A minibinder against methylmalonyl-CoA epimerase

Let's begin with a glutamate. It sits on a strand of our target, methylmalonyl-CoA epimerase from a Chloroflexota bacterium, near a cluster of histidines, and it hydrogen-bonds to the backbone of our 83-residue minibinder.

Here is the target: MKRVHHVGIAVADLDAAIKLYTDTLGGRLERRGRVEGLEFALIDAGGDELELLAPDDAESAIGKFVKERGPGIHHVAYGVDDIHRELDRLRAAGLEQAGDVRTGVHGTPIVFLHPKSVGGVLTELVQE

And here is the starting binder: GIPELERRAEAALRRLEELGVEIPGGIQALLEFALVLGDVEAWVEEHGPDDPDNQEMLRRYTEYSTAAIEFAERVVAKAEAAQ

Co-folded model of the target and the binder:
Amino acid sequence: MKRVHHVGIAVADLDAAIKLYTDTLGGRLERRGRVEGLEFALIDAGGDELELLAPDDAESAIGKFVKERGPGIHHVAYGVDDIHRELDRLRAAGLEQAGDVRTGVHGTPIVFLHPKSVGGVLTELVQE
Amino acid sequence: GIPELERRAEAALRRLEELGVEIPGGIQALLEFALVLGDVEAWVEEHGPDDPDNQEMLRRYTEYSTAAIEFAERVVAKAEAAQ
């Protein structure tokens, strides 16, 4: 793995979380918005991206996560130079992937690690 | 079932791309993960279908993926109606 590509964080209150991650922790708000009742904010944390996700609805995907597991890290994406070589190395170390490598929405290869291999955290590799 | 969820996720991803519409990264990740739910299910069958932790993991991600698919389908519907 080369670096963290981004981290998604589920939060109960977007305004409070933005204040925490900017005013208190020193990040910079890059953008905020709302899509279909899901509020979000992108925070630049020293060159790394955090995505804060605040649901309006407890029955939404993020709402179910917050209700069931509380606020916290929702998902992590790690950047890699060569996704197939990294997978070969990880398999030799005993980690498993979920499905095959596919082209992600931005045109680069992605793959998920099997949640049981990484402590139940939704984890993806993204080729940079 | 899971095969239908995988088909719906693929269709929603394709339409979002065709429409040039982005969704929040957390939902994007769940939508993309939905494409591999069958592999997760197969893993559970191979490594311990009676293990309650494995069944809970499969249930959880199936629920989250279903909600993400429904979110994406609503976004697609609104974008198509605006054309």
């Amino acid at each position: 793995m080369k670096r963290v590509h981004h981290v998604g964080i589920a939060v109960a209150d977007l305004d409070a979380a933005i204040k925490l991650y900017t005013d208190t922790l020193g990040g910079r708000l890059e953008r905020r918005g709302r899509v279909e009742g899901l509020e979000f904010a992108l925070i630049d944390a020293g060159g790394d991206e955090l995505e804060l996700l605040a649901p309006d609805d407890a029955e939404s995907a993020i709402g179910k996560f917050v209700k069931e597991r509380g606020p916290g890290i929702h998902h992590v994406a790690y950047g890699v130079d060569d996704i197939h070589r990294e997978l070969d190395r990880l398999r030799a170390a005993g980690l498993e992937q979920a499905g095959d490598v596919r082209t992600g929405v931005h045109g680069t290869p992605i793959v998920f690690l099997h949640p049981k291999s990484v402590g139940g955290v939704l984890t993806e590799l993204v080729q940079e | 079932g899971i095969p239908e969820l995988e088909r719906r996720a693929e269709a929603a991803l394709r339409r979002l791309e065709e429409l040039g519409v982005e969704i929040p990264g957390g939902i994007q990740a769940l939508l993309e993960f939905a494409l591999v739910l069958g592999d997760v299910e197969a893993w559970v069958e191979e490594h311990g279908p009676d293990d309650p932790d494995n069944q809970e993991m499969l249930r959880r991600y199936t629920e989250y993926s279903t909600a993400a698919i429904e979110f994406a389908e609503r976004v697609v519907a609104k974008a198509e109606a605006a054309q």

That glutamate is the target's E51, and it meets the start of the binder's second helix. This helix and the third form most of the interface. Every structure and binding change here comes from computer prediction, with nothing measured at the bench. Each variant is compared with the parent, our best design so far. The residues we swap are the binder's, and the partners I name for them are the target's.

We start with G26L/F33L/R60E. G26 offers its backbone to E51, F33 rests against F112, P115 and L122, and R60 lies beside the like-charged R69. Against the parent, the prediction reads: far worse. The model cannot place this variant reliably. Leucine may crowd position 26 or underfill the space at 33, but swaps made together share the blame.

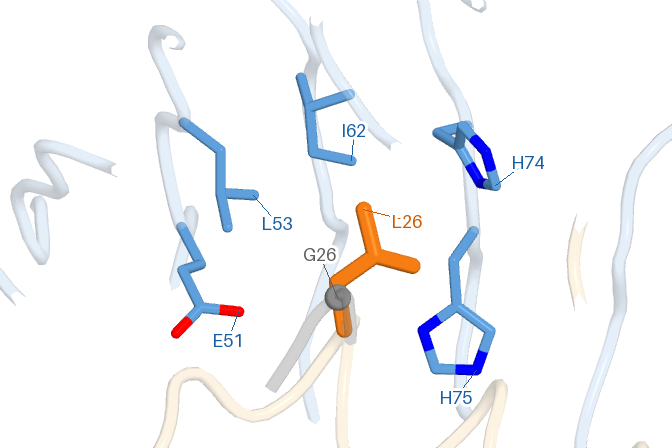
G26L near target E51, L53 and H74, with the old side chain gray, the new one orange and target residues blue. The close-ups each come from a single predicted structure, whose polar contacts are dashed; the text goes by what most predictions agree on, which may be fewer bonds.

Next is E22R/V40L/A68R. E22, in a loop, has no steady partner, V40 grazes A98 and H114, and A68 grazes A61. Introduced into the binder, these swaps severely compromise predicted affinity. No dependable complex emerges. The old contacts explain little, though a long arginine may not fit where A68 sits.

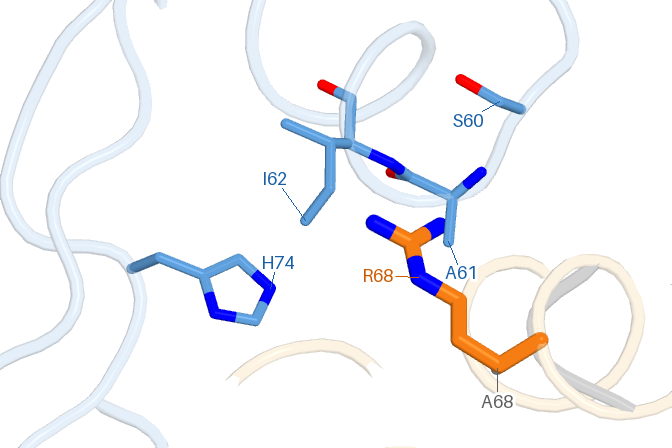
A68R, laid onto the parent's pose, near target S60, A61 and I62.

Now G26N/E32V/Y61V. G26 bonds to E51, E32 touches I110, F112 and the backbone of V105, and Y61 lies against P115 and L122 while bonding to nearby backbone. With these swaps, affinity is expected to fall sharply. The binding mode becomes uncertain. Asparagine may be too large at 26, and valines have short reach and suit helices poorly.

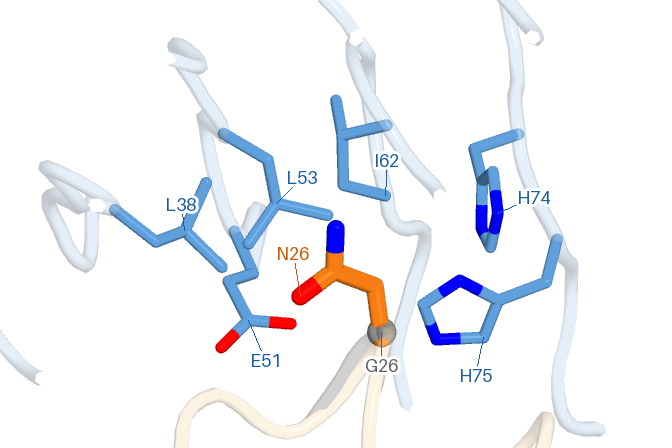
G26N, laid onto the parent's pose, near target E51, L53 and H74.

Take E22R/F33E/D53Q. E22 is free of the target, D53 only skims K116, and F33 covers the F112, P115 and L122 patch. This variant is predicted to bind much more weakly than the parent. It finds no settled position, plausibly because a charge on that greasy patch is costly.

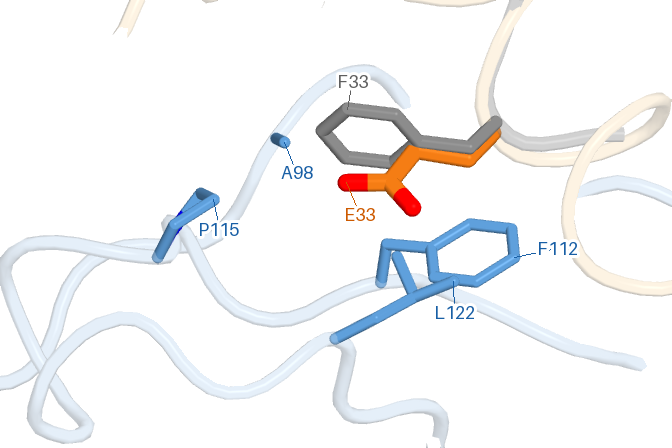
F33E, laid onto the parent's pose, near target F112, P115 and L122.

Then we look at D39Y/N54Y/E56N. D39 hydrogen-bonds to the backbone of G99, N54 bonds to K116, and E56 sits near the like-charged E68. The predicted call is reduced binding. Without a trustworthy structure, I can only suggest that bulky tyrosines fit these small polar sites poorly.

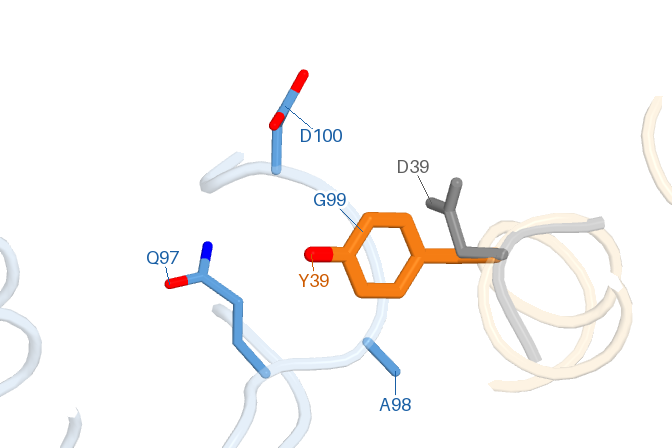
D39Y, laid onto the parent's pose, near target A98, G99 and D100.

Consider G25R/G26A/R60Q. Both glycines bond to E51 through their backbone, and R60 faces R69. Compared with the parent, the prediction is better, and this becomes our new parent. The bonds to E51 survive. R25 adds a salt bridge to E49 and leans on H6, A26 meets L53 and H74, and Q60 hydrogen-bonds to R69. Binder I27 and L30 lose some packing, but pairing opposite charges, filling a small gap and removing a repulsion probably outweigh that.

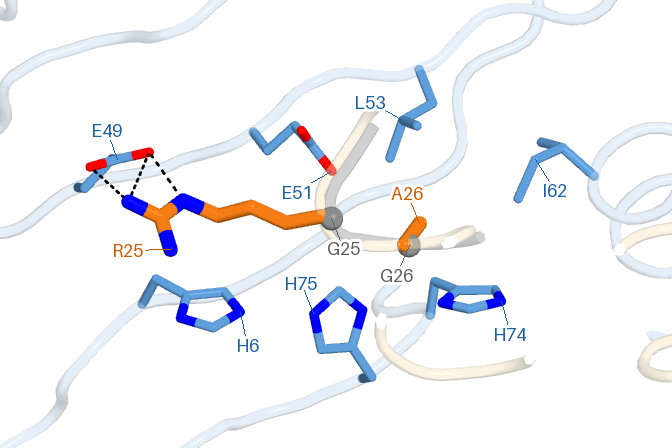
G25R and G26A near target H6, E49, E51, L53 and H74.

On to A29F/V36L/Y64F. A29 sits against H75, V36 against A98 and G99, and Y64 lies along K64 and F65 while bonding to E68. Once these swaps are in, computed affinity is badly compromised. The model settles on no clear arrangement. The larger side chains at 29 and 36 may not fit, and phenylalanine lacks the hydroxyl for E68.

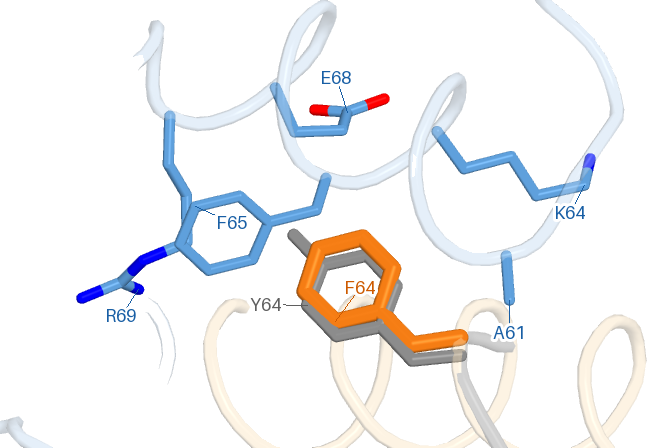
Y64F near target K64, F65 and E68.

Now R25G/L30P/Y61F. R25 pairs with E49, L30 touches H74, and Y61 contacts R69, P115, L122 and the backbone of G120. Here we expect affinity to drop steeply. The complex is poorly defined. Glycine cannot make the salt bridge, and proline likely distorts the helix near the E51 contact.

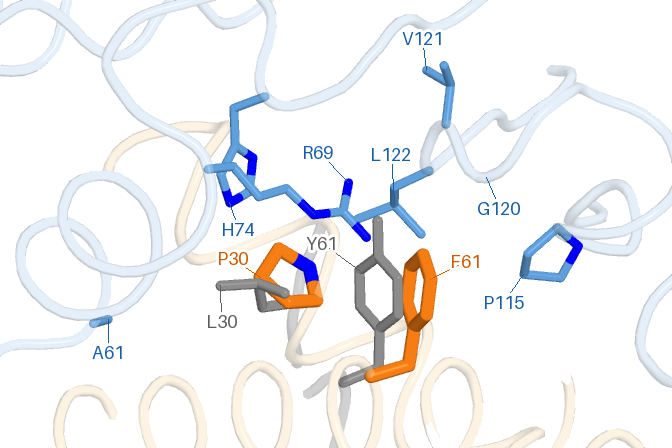
Y61F and L30P near target R69, H74, P115 and L122.

Our next variant is A29M/L30K/E32I. A29 and L30 meet H75 and H74, while E32 lies on I110 and F112, near the like-charged E124. It is modelled as a much weaker binder than the parent. No reliable placement appears. Position 29 may have little room, and lysine at 30 would probably bury a charge.

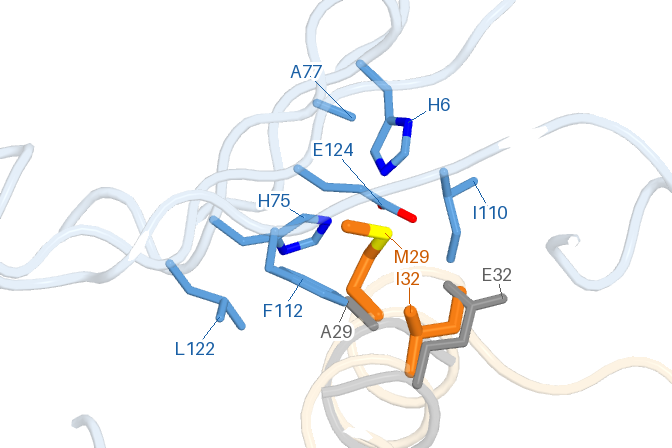
E32I and A29M, laid onto the parent's pose, near target H75, I110, F112 and E124.

Let's look at E17Y/V40E/T62V. E17, on the first helix, brushes V105, V40 brushes A98 and H114, and T62 has no lasting partner. The predicted call is enhanced binding, so we carry all three forward. E40 hydrogen-bonds to H114, while Y17 and V62 make no steady contact. Elsewhere, binder M57 reaches G120 and binder Y61 bonds to R69. Giving the histidine a polar partner is the likeliest reason, though it is not tested alone.

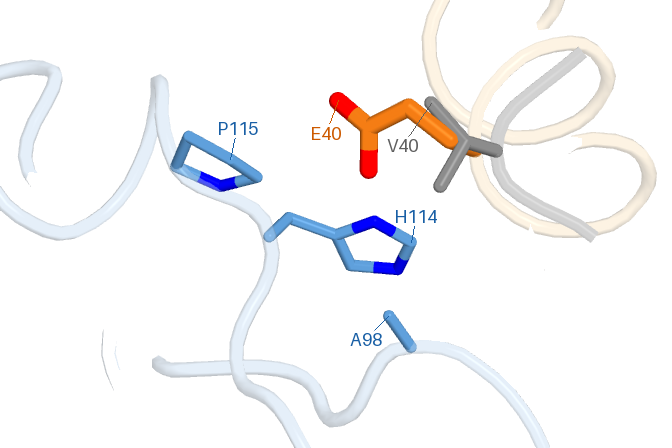
V40E near target A98, H114 and P115.

Then comes R25H/E32S/N54Q. R25 forms the salt bridge with E49, E32 covers I110 and F112, and N54 bonds to K116. Set against the parent, the prediction is worse. H25 still bonds to E49 and E51 but loses the salt bridge, S32 keeps only F112, and Q54 touches K116 without a hydrogen bond. Binder Y61 also leaves P115. These thinner contacts probably add up.

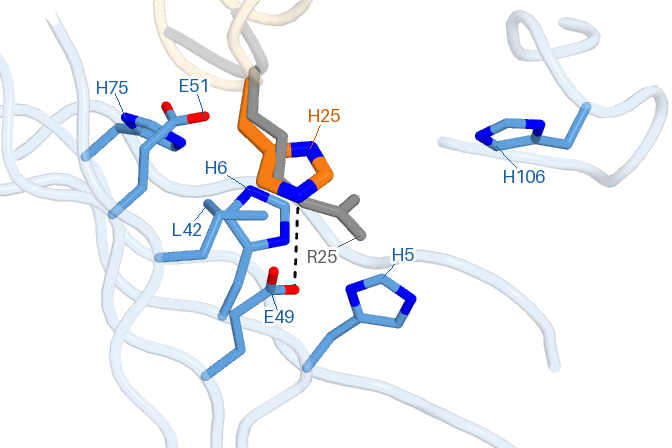
R25H near target H6, E49 and E51.

Take Q60K/F71I/R74Y. Q60 now only skims E68 and R69, F71 covers V35, E36 and L38, and R74 forms a salt bridge with E36. Put into the binder, these swaps greatly compromise predicted affinity. K60 hardly meets R69, I71 only grazes E36, and Y74 touches E36 without pairing charges. Binder R59 and K78 lose their salt bridges too. Despite gains elsewhere, the third helix seems to lose its hold.

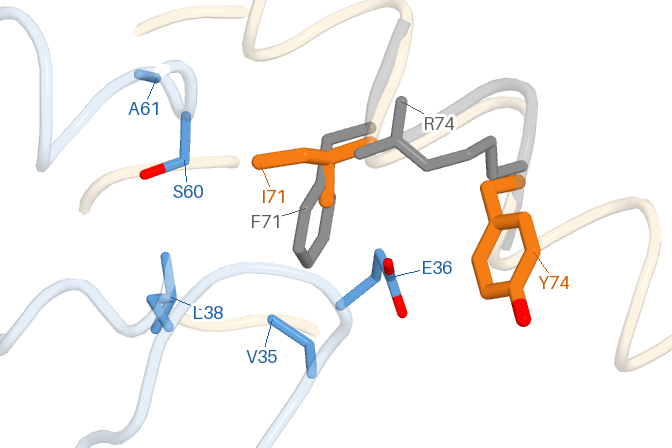
F71I and R74Y near target V35, E36 and L38.

Next, E32D/F33N/R59P. E32 and F33 flank F112, and R59 pairs with E68. Given these swaps, affinity is expected to decrease greatly. The model offers no convincing complex. Shorter polar side chains probably leave F112 uncovered, while proline removes a salt bridge and may bend the third helix.

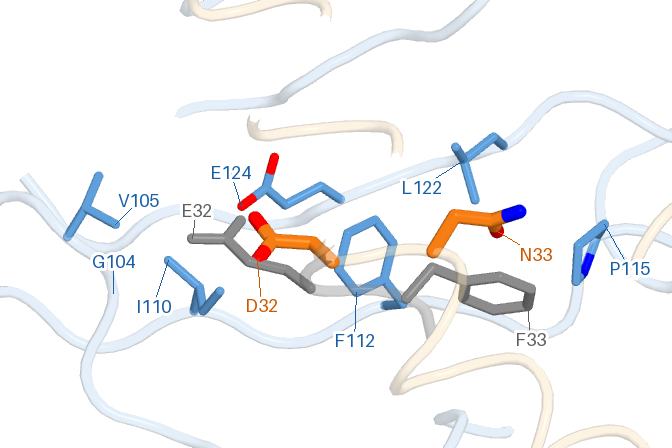
E32D and F33N, laid onto the parent's pose, near target I110, F112, P115 and L122.

Now L30K/H47R/A67Q. L30 rests on H74, H47 just reaches E96, and A67 sits against A61 and K64. This variant is predicted to be far weaker than the parent. Its position on the target is unresolved. Lysine at 30 is again a suspect, although glutamine may also be too long at 67.

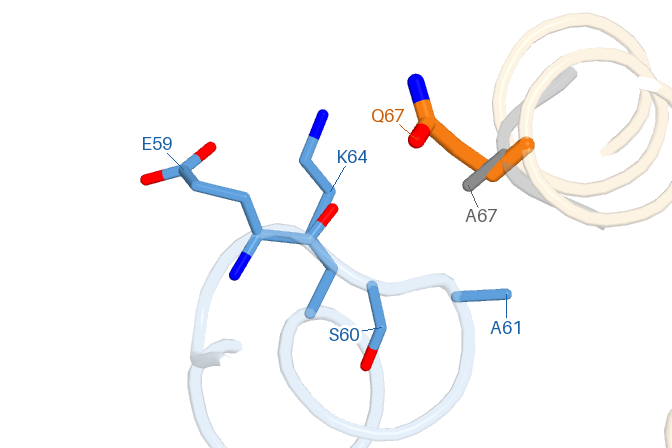
A67Q near target S60, A61 and K64.

We turn to P24S/E40M/W43F. P24, in the loop, nestles against V35, L38 and F40. E40 bonds to H114, and W43 bonds to E96 while lying along H114 and K116. The computed call is greatly reduced binding. No firm binding mode results, perhaps because neither methionine nor phenylalanine can keep those hydrogen bonds and serine offers little nonpolar surface.

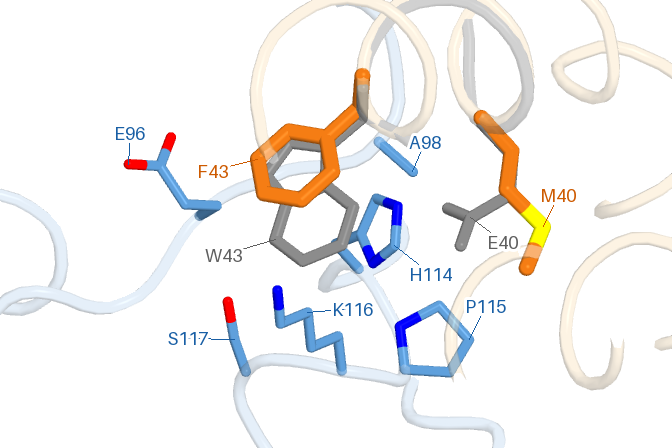
W43F and E40M near target E96, H114 and K116.

Here is D39N/A67D/F71L. D39 touches G99, A67 touches A61 and K64, and F71 covers V35, E36 and L38. Relative to the parent, the prediction comes out better, and we adopt it. N39 stays on G99, D67 forms a salt bridge with K64, and L71 keeps E36 and L38 while trading V35 for A61. Some packing shifts elsewhere. The new charge pair probably helps, and leucine may fit where isoleucine, branched closer to the backbone, did not.

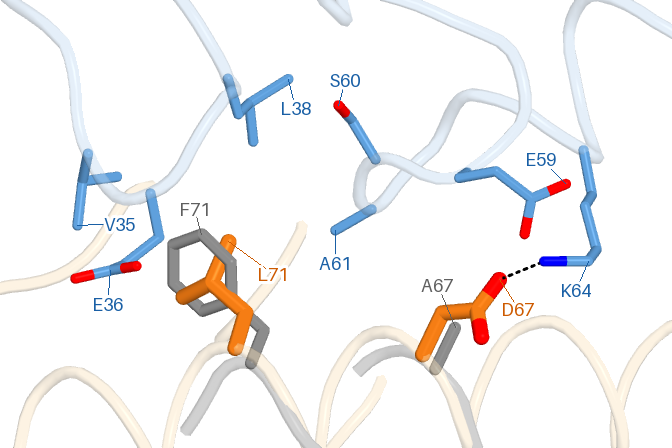
F71L and A67D near target E36, L38, A61 and K64.

Consider L35I/E40R/D53L. L35 lies against R102, E40 bonds to H114, and D53 skims K116. With these swaps in the binder, modelled affinity is heavily compromised. The model cannot dock it with any certainty. Arginine at 40 may be a poor partner for H114, and losing both acids could be unfavorable near K116.

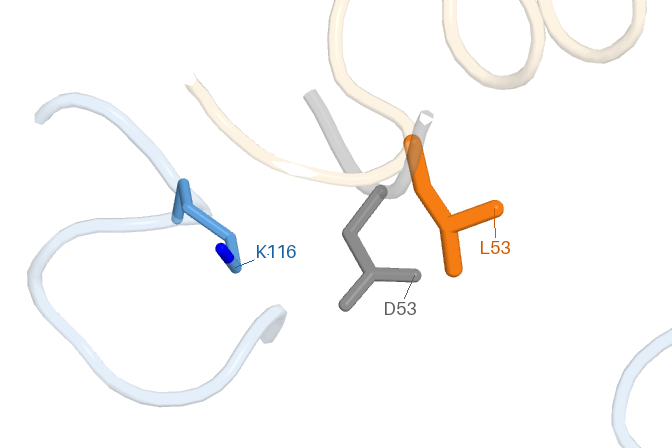
D53L, laid onto the parent's pose, near target K116.

And now Q28R/M57F/Y61E. Q28 touches V105, M57 touches P115 and G120, and Y61 contacts R69, P115 and L122, with hydrogen bonds to the backbone of G120 and L122. With these swaps, affinity is expected to increase, and we keep them. R28 has no steady partner and E61 only grazes R69 and P115, but F57 spreads across R69, P115, K116 and G120. Binder Q60 and Y64 gain contacts, while N54 loses its bond to K116. The new ring may compensate for the departed tyrosine, which would explain why position 61 can change here.

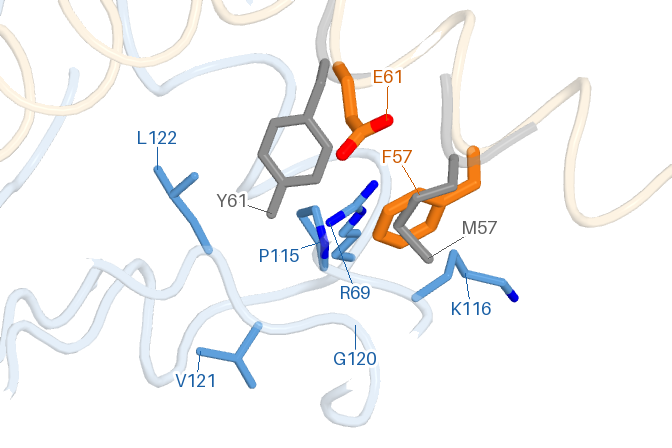
M57F and Y61E near target R69, P115, K116 and G120.

That variant is our best overall, predicted to bind far better than the start, with a confidently modelled interface. It carries G25R/G26A/R60Q, E17Y/V40E/T62V, D39N/A67D/F71L and Q28R/M57F/Y61E.

Its sequence is: GIPELERRAEAALRRLYELGVEIPRAIRALLEFALVLGNEEAWVEEHGPDDPDNQEFLRQEVEYSTDAIELAERVVAKAEAAQ

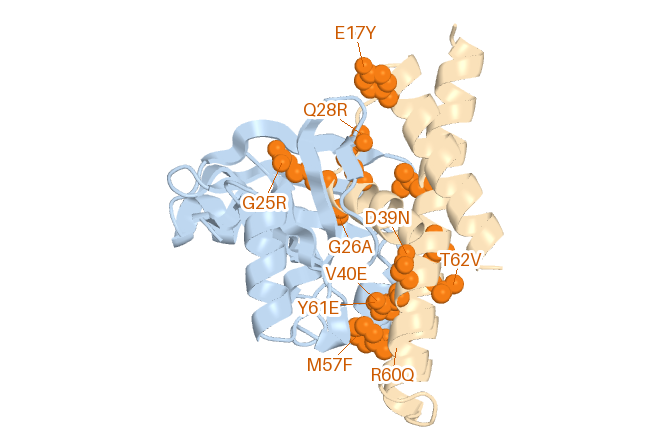
The whole final complex, with the target pale blue, the binder pale orange and side chains that differ from the start as orange spheres.

So what does this target want? Since no swap is tested alone, these are inferences. The predictions favor a helix whose first backbone groups meet target E51, with arginine at binder position 25 for E49 and small residues at 26 and 29. They favor nonpolar P24, L30 and F33 on the binder, the last covering target F112, P115 and L122. Binder E32 is worth keeping, as it lies on I110 and F112 and finally pairs with R102. Further along, they favor glutamate at 40 for H114 and tryptophan at 43 for E96.

On the third helix, the predictions favor an aromatic ring near target P115, here from position 57, and leucine at 71 against L38 and A61. Around these go complementary polar groups: binder R59 and Y64 for target E68, Q60 for R69, D67 for K64, and R74 and K78 for E36. They argue against bulk at 26 or 29, lysine at 30, smaller or polar residues at 33, proline within the contacting helices, and giving up the charge pairs with target E49 and E36.